# Designing a minibinder against a sulfocyanin-like domain

Let's begin with a tryptophan. It sits in a loop of our target, the sulfocyanin-like C-terminal domain-containing protein from Thermodesulfobacteriota, with an arginine and a phenylalanine next along the chain. Around this loop lie the strands that make up much of the site.

Here is the target, which may be one domain of the full protein: MALGACVPLGYVKDPTPWVEAADWTQAETVRVEMTEYRFEPQVLSFREGKPYIMELVNRGREKHYFAAPDFLRAIAARKAEVPEVVEAKAWRFTSFELYPGQTLRLFFVAVTPGTYPLTCTIPGHADRGMRAAVKIEKAPPKK

And here is our starting minibinder, 64 residues long: MPTVRIDENVPSDLVILDFKEAGLYAVVVHPKGQRVRFDVEFDPSLYSPELREKAGRVEITLKR

The predicted pose of the binder on its target:
């Protein structure tokens, strides 16, 4: 395998240029809800090159994970925050754990086109249907 | 520069750093009886996490 010259393997090497070039006042907010036992919506779609705020909410009665390491490697993350509690900037996230009633906001630019799995990794939850697909769609050519 | 900033109203004794294995760790904040957890990936051969208190806030940065 030509690791140094291959097609992108689903991760962003340096998020900083993407984050700095984005106009965060134009970021689109996308709401993702977790319940027993599903993500809503079950297909998430983002456009390559656009900034987003994913608002992740646990509306269930059990804790759940947003586990999507391949998707999270395919974005340029600016920060993840729980308002009035914690702000984590410029980390390479692999998953988030949310307790009932928690809301987490992930600020990111969608970078690498692809379809990536999302599961809850609490034992038994994925088998009960807590799975989703996260798509990053290639931007159409402008010229 | 990667950073984690904890709100000044979160008691510092509720901030937990939890290492799973080399190159991975969780930042766990347990404010007011709730737990917040971020699972993260970093290369420890290139970066070291450093915890500091600044202006009444806990801040964690990755130092190259």
């Amino acid at each position: 395998m030509a690791l140094g010259a291959c097609v992108p393997l689903g991760y962003v090497k340096d998020p900083t240029p993407w984050v700095e070039a984005a106009d965060w006042t134009q970021a689109e907010t996308v709401r993702v809800e977790m319940t027993e036992y599903r993500f809503e919506p079950q297909v998430l779609s983002f456009r390559e090159g656009k900034p987003y705020i994913m608002e992740l909410v646990n509306r269930g009665r059990e804790k759940h994970y947003f586990a999507a390491p391949d998707f999270l490697r395919a974005i340029a993350a600016r920060k993840a925050e729980v308002p009035e509690v914690v702000e984590a900037k410029a980390w390479r996230f692999t998953s988030f754990e949310l307790y009932p009633g928690q809301t987490l906001r992930l600020f990111f630019v969608a970078v690498t086109p692809g379809t990536y799995p999302l599961t809850c990794t609490i034992p038994g939850h994925a088998d009960r249907g807590m799975r989703a697909a996260v798509k990053i769609e290639k931007a159409p050519p402008k010229k | 520069m990667p950073t984690v900033r904890i709100d000044e109203n979160v008691p510092s004794d509720l901030v937990i750093l939890d290492f799973k294995e080399a190159g991975l760790y969780a930042v766990v904040v347990h404010p007011k009886g709730q737990r917040v957890r971020f699972d993260v990936e970093f290369d420890p051969s290139l970066y070291s996490p450093e915890l500091r208190e600044k202006a009444g806030r806990v801040e964690i940065t990755l130092k190259r």

No experiment stands behind what follows: every structure and every binding outcome is a prediction. Each trial makes one substitution in the running best. At the outset that is the starting design, which the model cannot place on the target with confidence.

## The binder's first and fourth strands

Trial 1 is T3S, which removes a methyl group from the binder's first strand. Without a reliable pose, we can't say what Thr3 touches. From what the model says, T3S likely has no effect on binding. The placement remains uncertain, and we keep threonine.

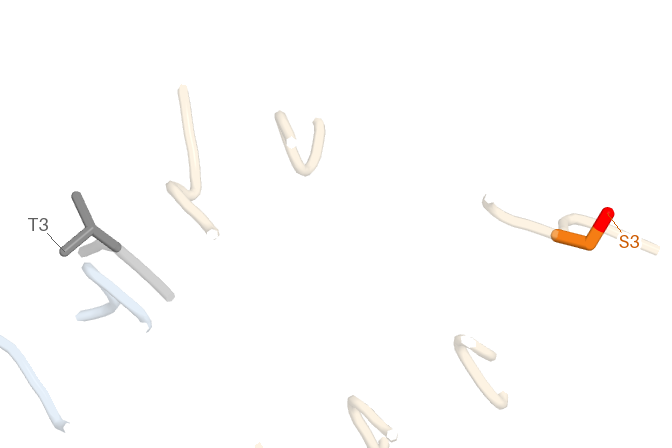
T3S, with no target residue near enough to draw; throughout the close-ups, the old side chain is gray, the new one orange and target residues blue. Dashes in these pictures mark polar contacts in a single prediction; the discussion ignores those that don't recur across predictions.

Trial 2, V40E, puts a negative charge in the fourth strand, where the binder's Val40 has no known partner. When V40E is introduced, the predicted complex is weaker, and still poorly defined. Valine is nonpolar and branches close to the backbone, a shape that suits strands, so glutamate may cost both packing and strand stability. Valine stays.

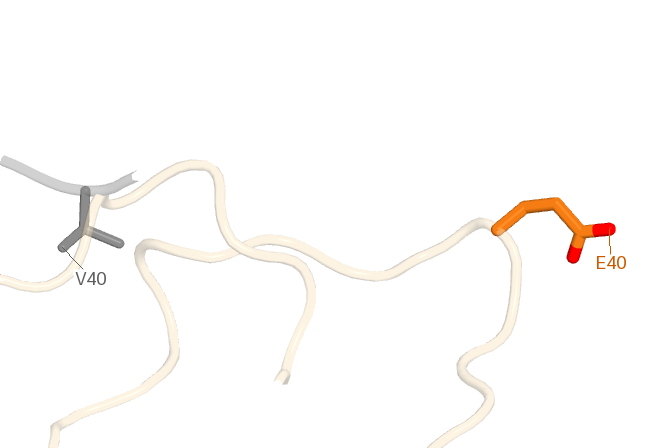
V40E, with the old binder overlaid on the new pose and no target residue in range.

Next door, trial 3 tries E41D, shortening an acidic side chain whose contacts are likewise unresolved. With E41D, the binder's modelled hold on the target is essentially unchanged. No dependable pose appears, so this says little about the ideal length. We leave glutamate in place.

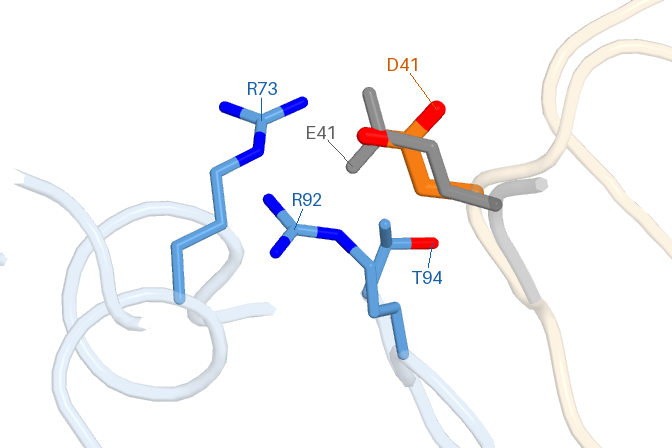
E41D, shown with target residues Arg73, Arg92 and Thr94.

In trial 4, F38E trades an aromatic ring of the fourth strand, as yet unplaced against the target, for a carboxylate. The prediction flags F38E as probably looser than the running best. There are no trustworthy contacts to inspect, but losing a large nonpolar surface is a plausible cause. Phe38 remains.

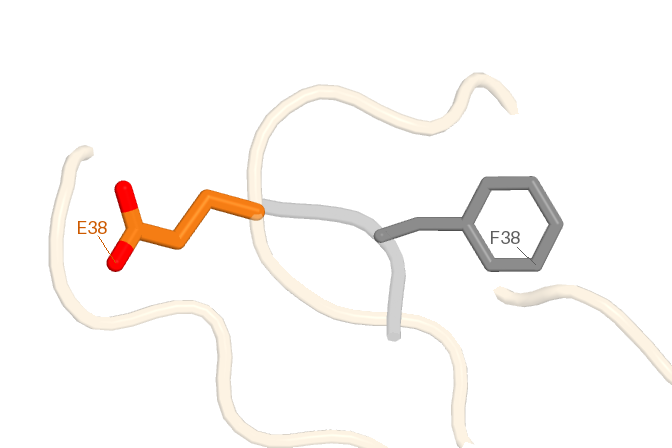
V40's strand neighbor substitution F38E, with the old binder overlaid on the new pose and no target residue in range.

Trial 5 is Q34M, in the same strand. We have no assigned partner for the binder's Gln34, whose amide gives way to a nonpolar thioether. By the model's account, Q34M likely makes no difference to binding. The pose is no more certain, and glutamine stays.

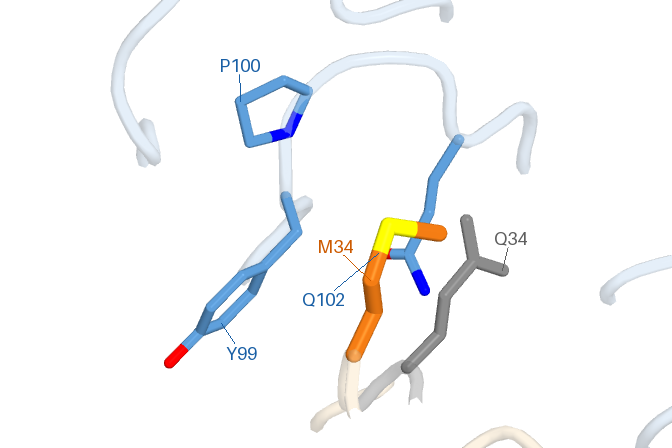
Q34M, shown with target residues Tyr99, Pro100 and Gln102.

## The loops near the amino terminus

Trial 6, P2K, replaces the binder's rigid Pro2, whose contacts are unknown, with a flexible, positively charged lysine. When P2K is introduced, the computed complex is no different in strength. The extra charge does not settle the pose, and we don't carry it forward.

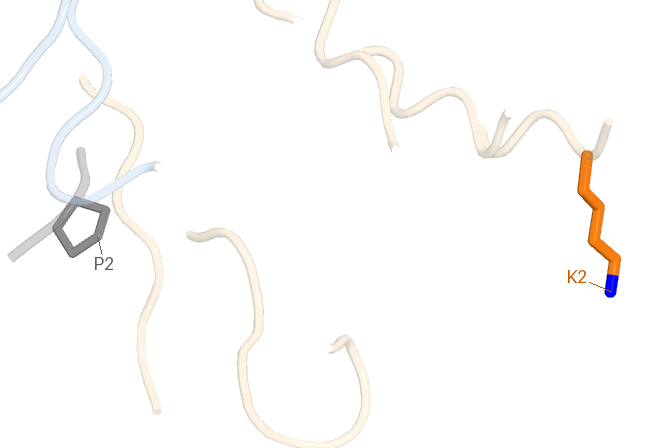
P2K, with the old binder overlaid on the new pose and no target residue in range.

Trial 7, D7N, neutralizes a loop aspartate that we also cannot place against the target. With D7N, the predicted hold stays about the same. Docking remains uncertain, which suggests that this charge alone is not the obstacle. Asp7 stays.

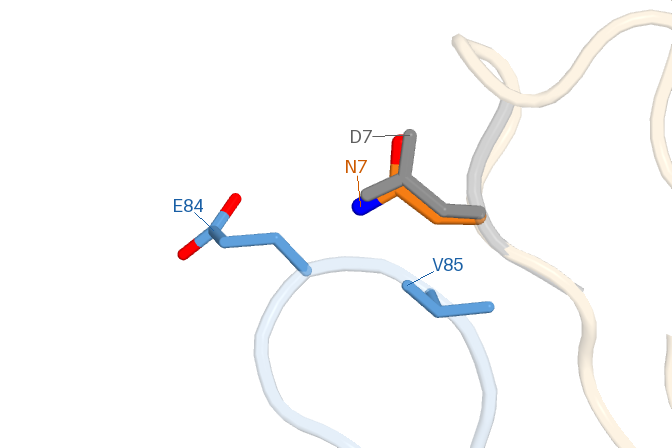
D7N, shown with target residues Glu84 and Val85.

## Strands four and five, and the amino terminus

Trial 8 is R35Q, which takes a positive charge off the fourth strand. The binder's Arg35 has no established contacts at this point. R35Q comes out as probably indistinguishable from the running best. With neither version reliably docked, we learn little about the charge, and we keep arginine.

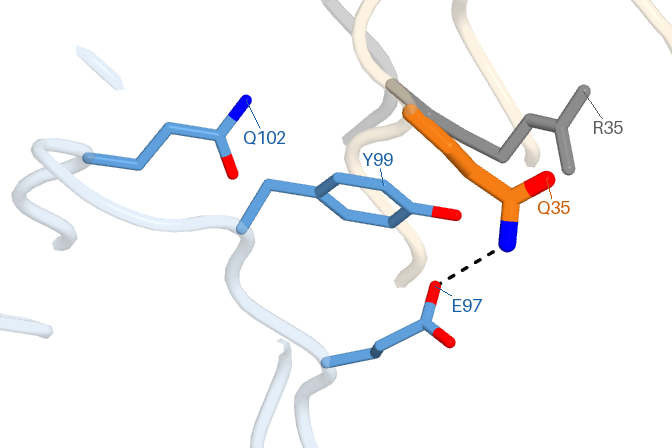
R35Q, shown with target residues Glu97, Tyr99 and Gln102.

Trial 9 takes us to the fifth strand, where I60N swaps an isoleucine of unknown contacts for a small polar amide. From what the model says, I60N likely diminishes binding. The pose is still unresolved, but asparagine is less hydrophobic and less at home in a strand, and either could matter. Ile60 is retained.

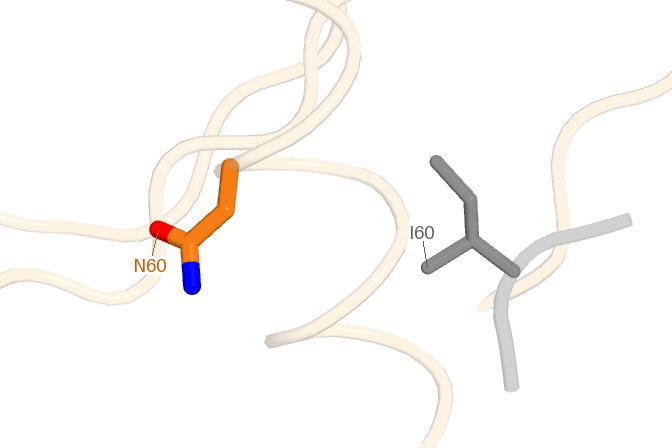
I60N, with the old binder overlaid on the new pose and no target residue in range.

Trial 10, P2V, offers a small branched hydrophobe in place of the binder's still unplaced Pro2. When valine is introduced, the predicted complex is about as tight as before. It gives us no firm contacts, so proline stays.

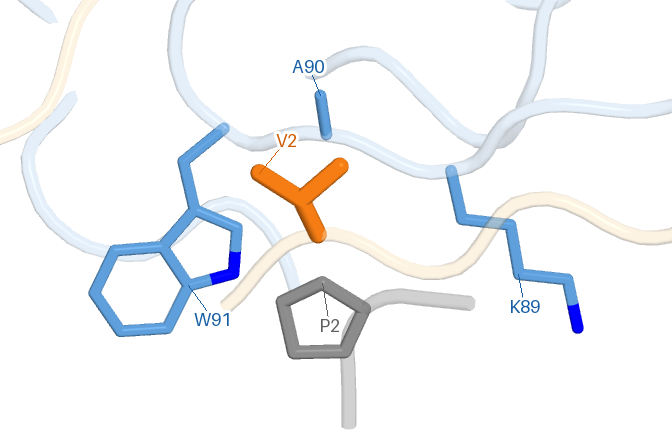
P2V, shown with target residues Lys89, Ala90 and Trp91.

Trial 11 is V40T. The binder's Val40, its partners still undefined, has one methyl exchanged for a hydroxyl. With V40T, the modelled hold is effectively unchanged, as is the doubt about the pose. Threonine keeps valine's size and branching, which may be why it is tolerated where glutamate is not. We stay with valine.

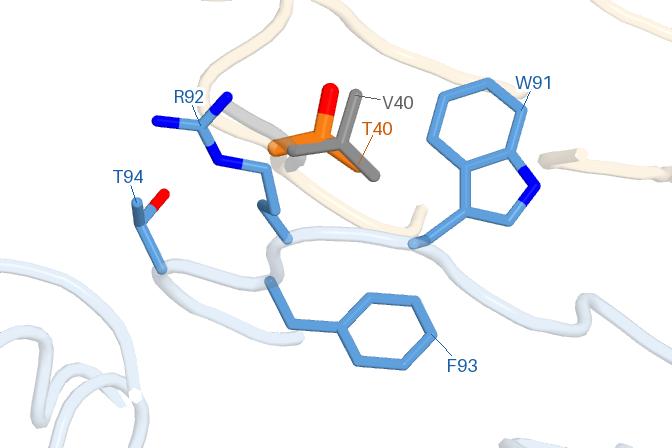
V40T, shown with target residues Trp91, Arg92, Phe93 and Thr94.

Trial 12, P2I, brings a larger hydrophobe to the binder's Pro2, again with no contacts to go on. The model rates P2I as probably level with the running best, and cannot dock it reliably. Lysine, valine and isoleucine all behave like proline, so this position seems to matter little in the undocked design. Proline remains.

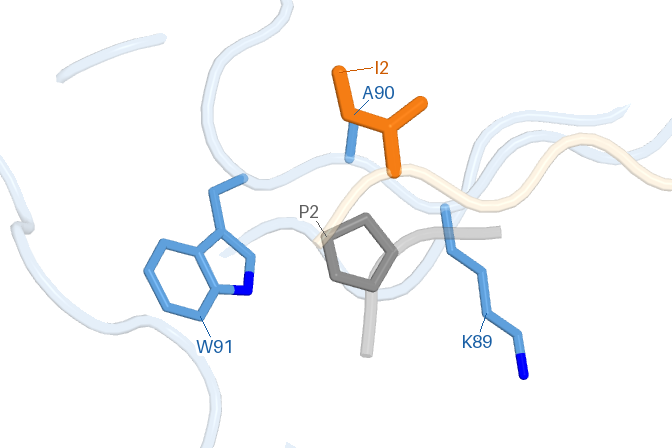
P2I, shown with target residues Lys89, Ala90 and Trp91.

## The third, fourth and fifth strands

Trial 13, V40P, ties the side chain back onto the backbone at the binder's Val40, whose surroundings remain uncertain. From what the model says, V40P likely weakens binding, and no clear pose emerges. Proline lacks a backbone NH and tends to disrupt strands. Together, the variants here suggest a need for a compact, branched strand former, and we keep Val40.

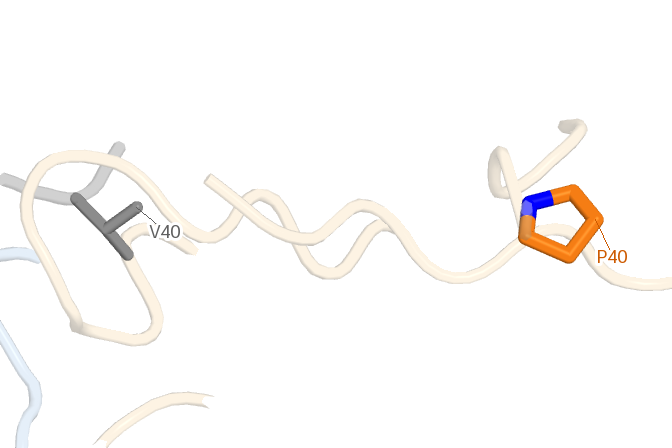
V40P, with the old binder overlaid on the new pose and no target residue in range.

Trial 14 is F38R, putting a long, positive side chain in place of the binder's Phe38, for which we still have no contacts. When F38R is introduced, the computed complex is weaker. Its geometry is unreliable, but both signs of charge have now fared worse, which points to the loss of the nonpolar ring as the cause. Phenylalanine stays.

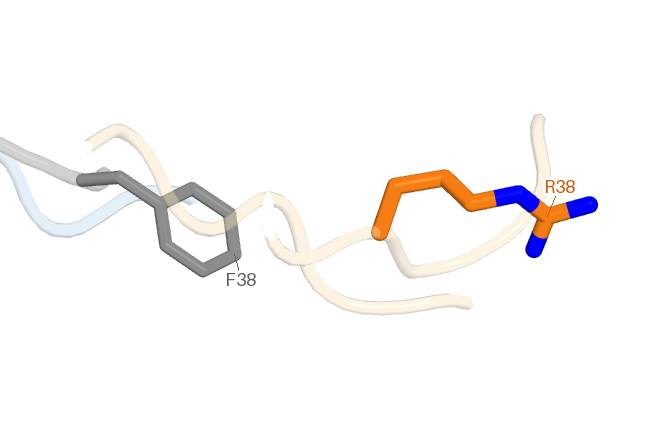
F38R, with the old binder overlaid on the new pose and no target residue in range.

Trial 15, T61R, puts a long, positive side chain in the fifth strand, replacing a threonine with no assigned partner. With T61R, the predicted hold on the target tightens greatly, and the binder now has a confident pose. Its Arg61 forms a backbone-to-backbone hydrogen bond with the target's Glu87, as paired strands do.

Threonine could make that bond too, so the contact doesn't explain the gain. Arginine may complement this acidic stretch of the target, although the model shows no salt bridge from it. The T61R design becomes the running best.

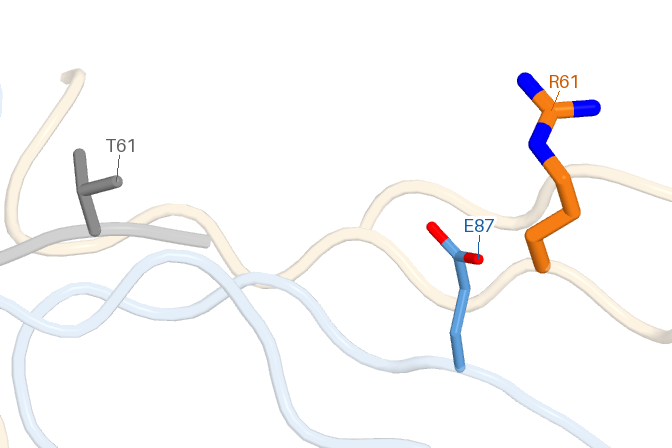
T61R, with the old binder overlaid on the new pose and target residue Glu87 drawn.

Trial 16 is P31F, in the third strand, where the binder's Pro31 rests against the target's Val85 and Val86. The prediction flags P31F as probably tighter than the running best. Phe31 touches only Val85, while the binder's Val29 now packs against Val86. The binder's Gln34 leaves Val85 and makes a hydrogen bond to the target's Gln102.

The ring plausibly gives Val85 a broader nonpolar partner, but the benefit may come just as much from the neighbors' rearrangement. We keep P31F.

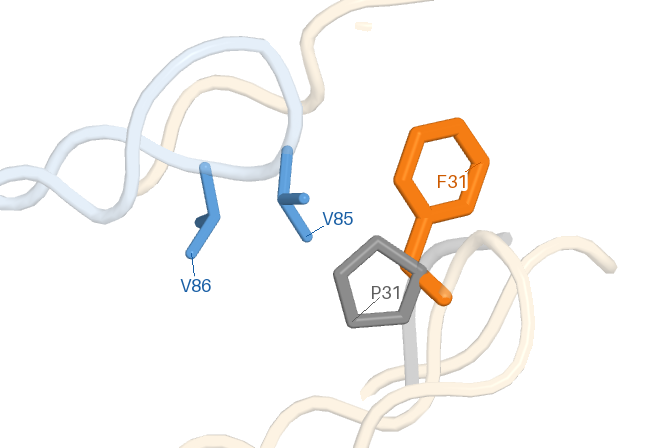
P31F, shown with target residues Val85 and Val86.

## The interface as a whole

The best design overall carries T61R and P31F, and is predicted to bind far better than the start: MPTVRIDENVPSDLVILDFKEAGLYAVVVHFKGQRVRFDVEFDPSLYSPELREKAGRVEIRLKR

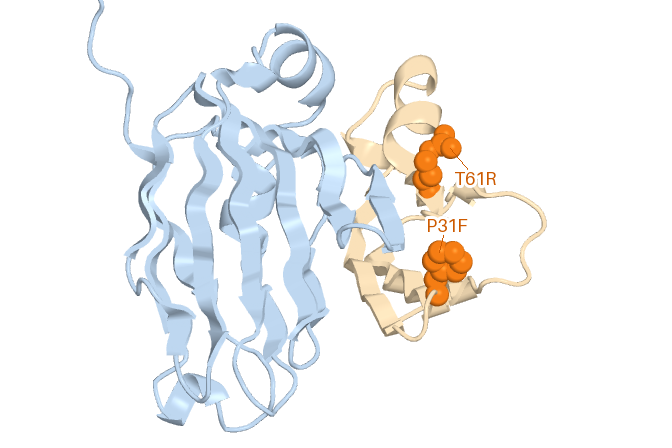
The whole final complex, with the target pale blue, the binder pale orange and the side chains that differ from the start as orange spheres.

So what does this target want? The predictions favor strand pairing along two stretches. The binder's Glu59, Arg61 and Lys63 make backbone hydrogen bonds with the target's Lys89, Glu87 and Val85, respectively. On the fourth strand, the binder's Asp39 pairs with the target's Thr94 and Ser95, and its Glu41 with the target's Arg92.

They also favor a nonpolar center. The binder's Phe38 lies against the target's Ala80, Val86, Ala88, Phe93 and Phe96, which would explain why neither charge suits it. The binder's Val40 meets the target's Phe93, and its Ile60 meets Ala88. The target's Val82, Val85 and Val86 are covered by the binder's Val29, Phe31 and Val36. Our opening tryptophan, Trp91, is met by the binder's Tyr47, Lys54 and Ala55.

Around that center, the modelled charges are complementary. The binder's Glu41 forms salt bridges with the target's Arg73 and Arg92, while its Arg35 and Lys63 bridge to Glu97 and Glu87, respectively. Positions 35 and 41 were varied only before there was a confident pose, so what those bridges are worth remains open.

For the binder, then, the predictions favor arginine at 61, aromatic rings at 31 and 38, a compact branched residue at 40 and a hydrophobic strand former at 60. They argue against either charge at 38, glutamate or proline at 40, and asparagine at 60.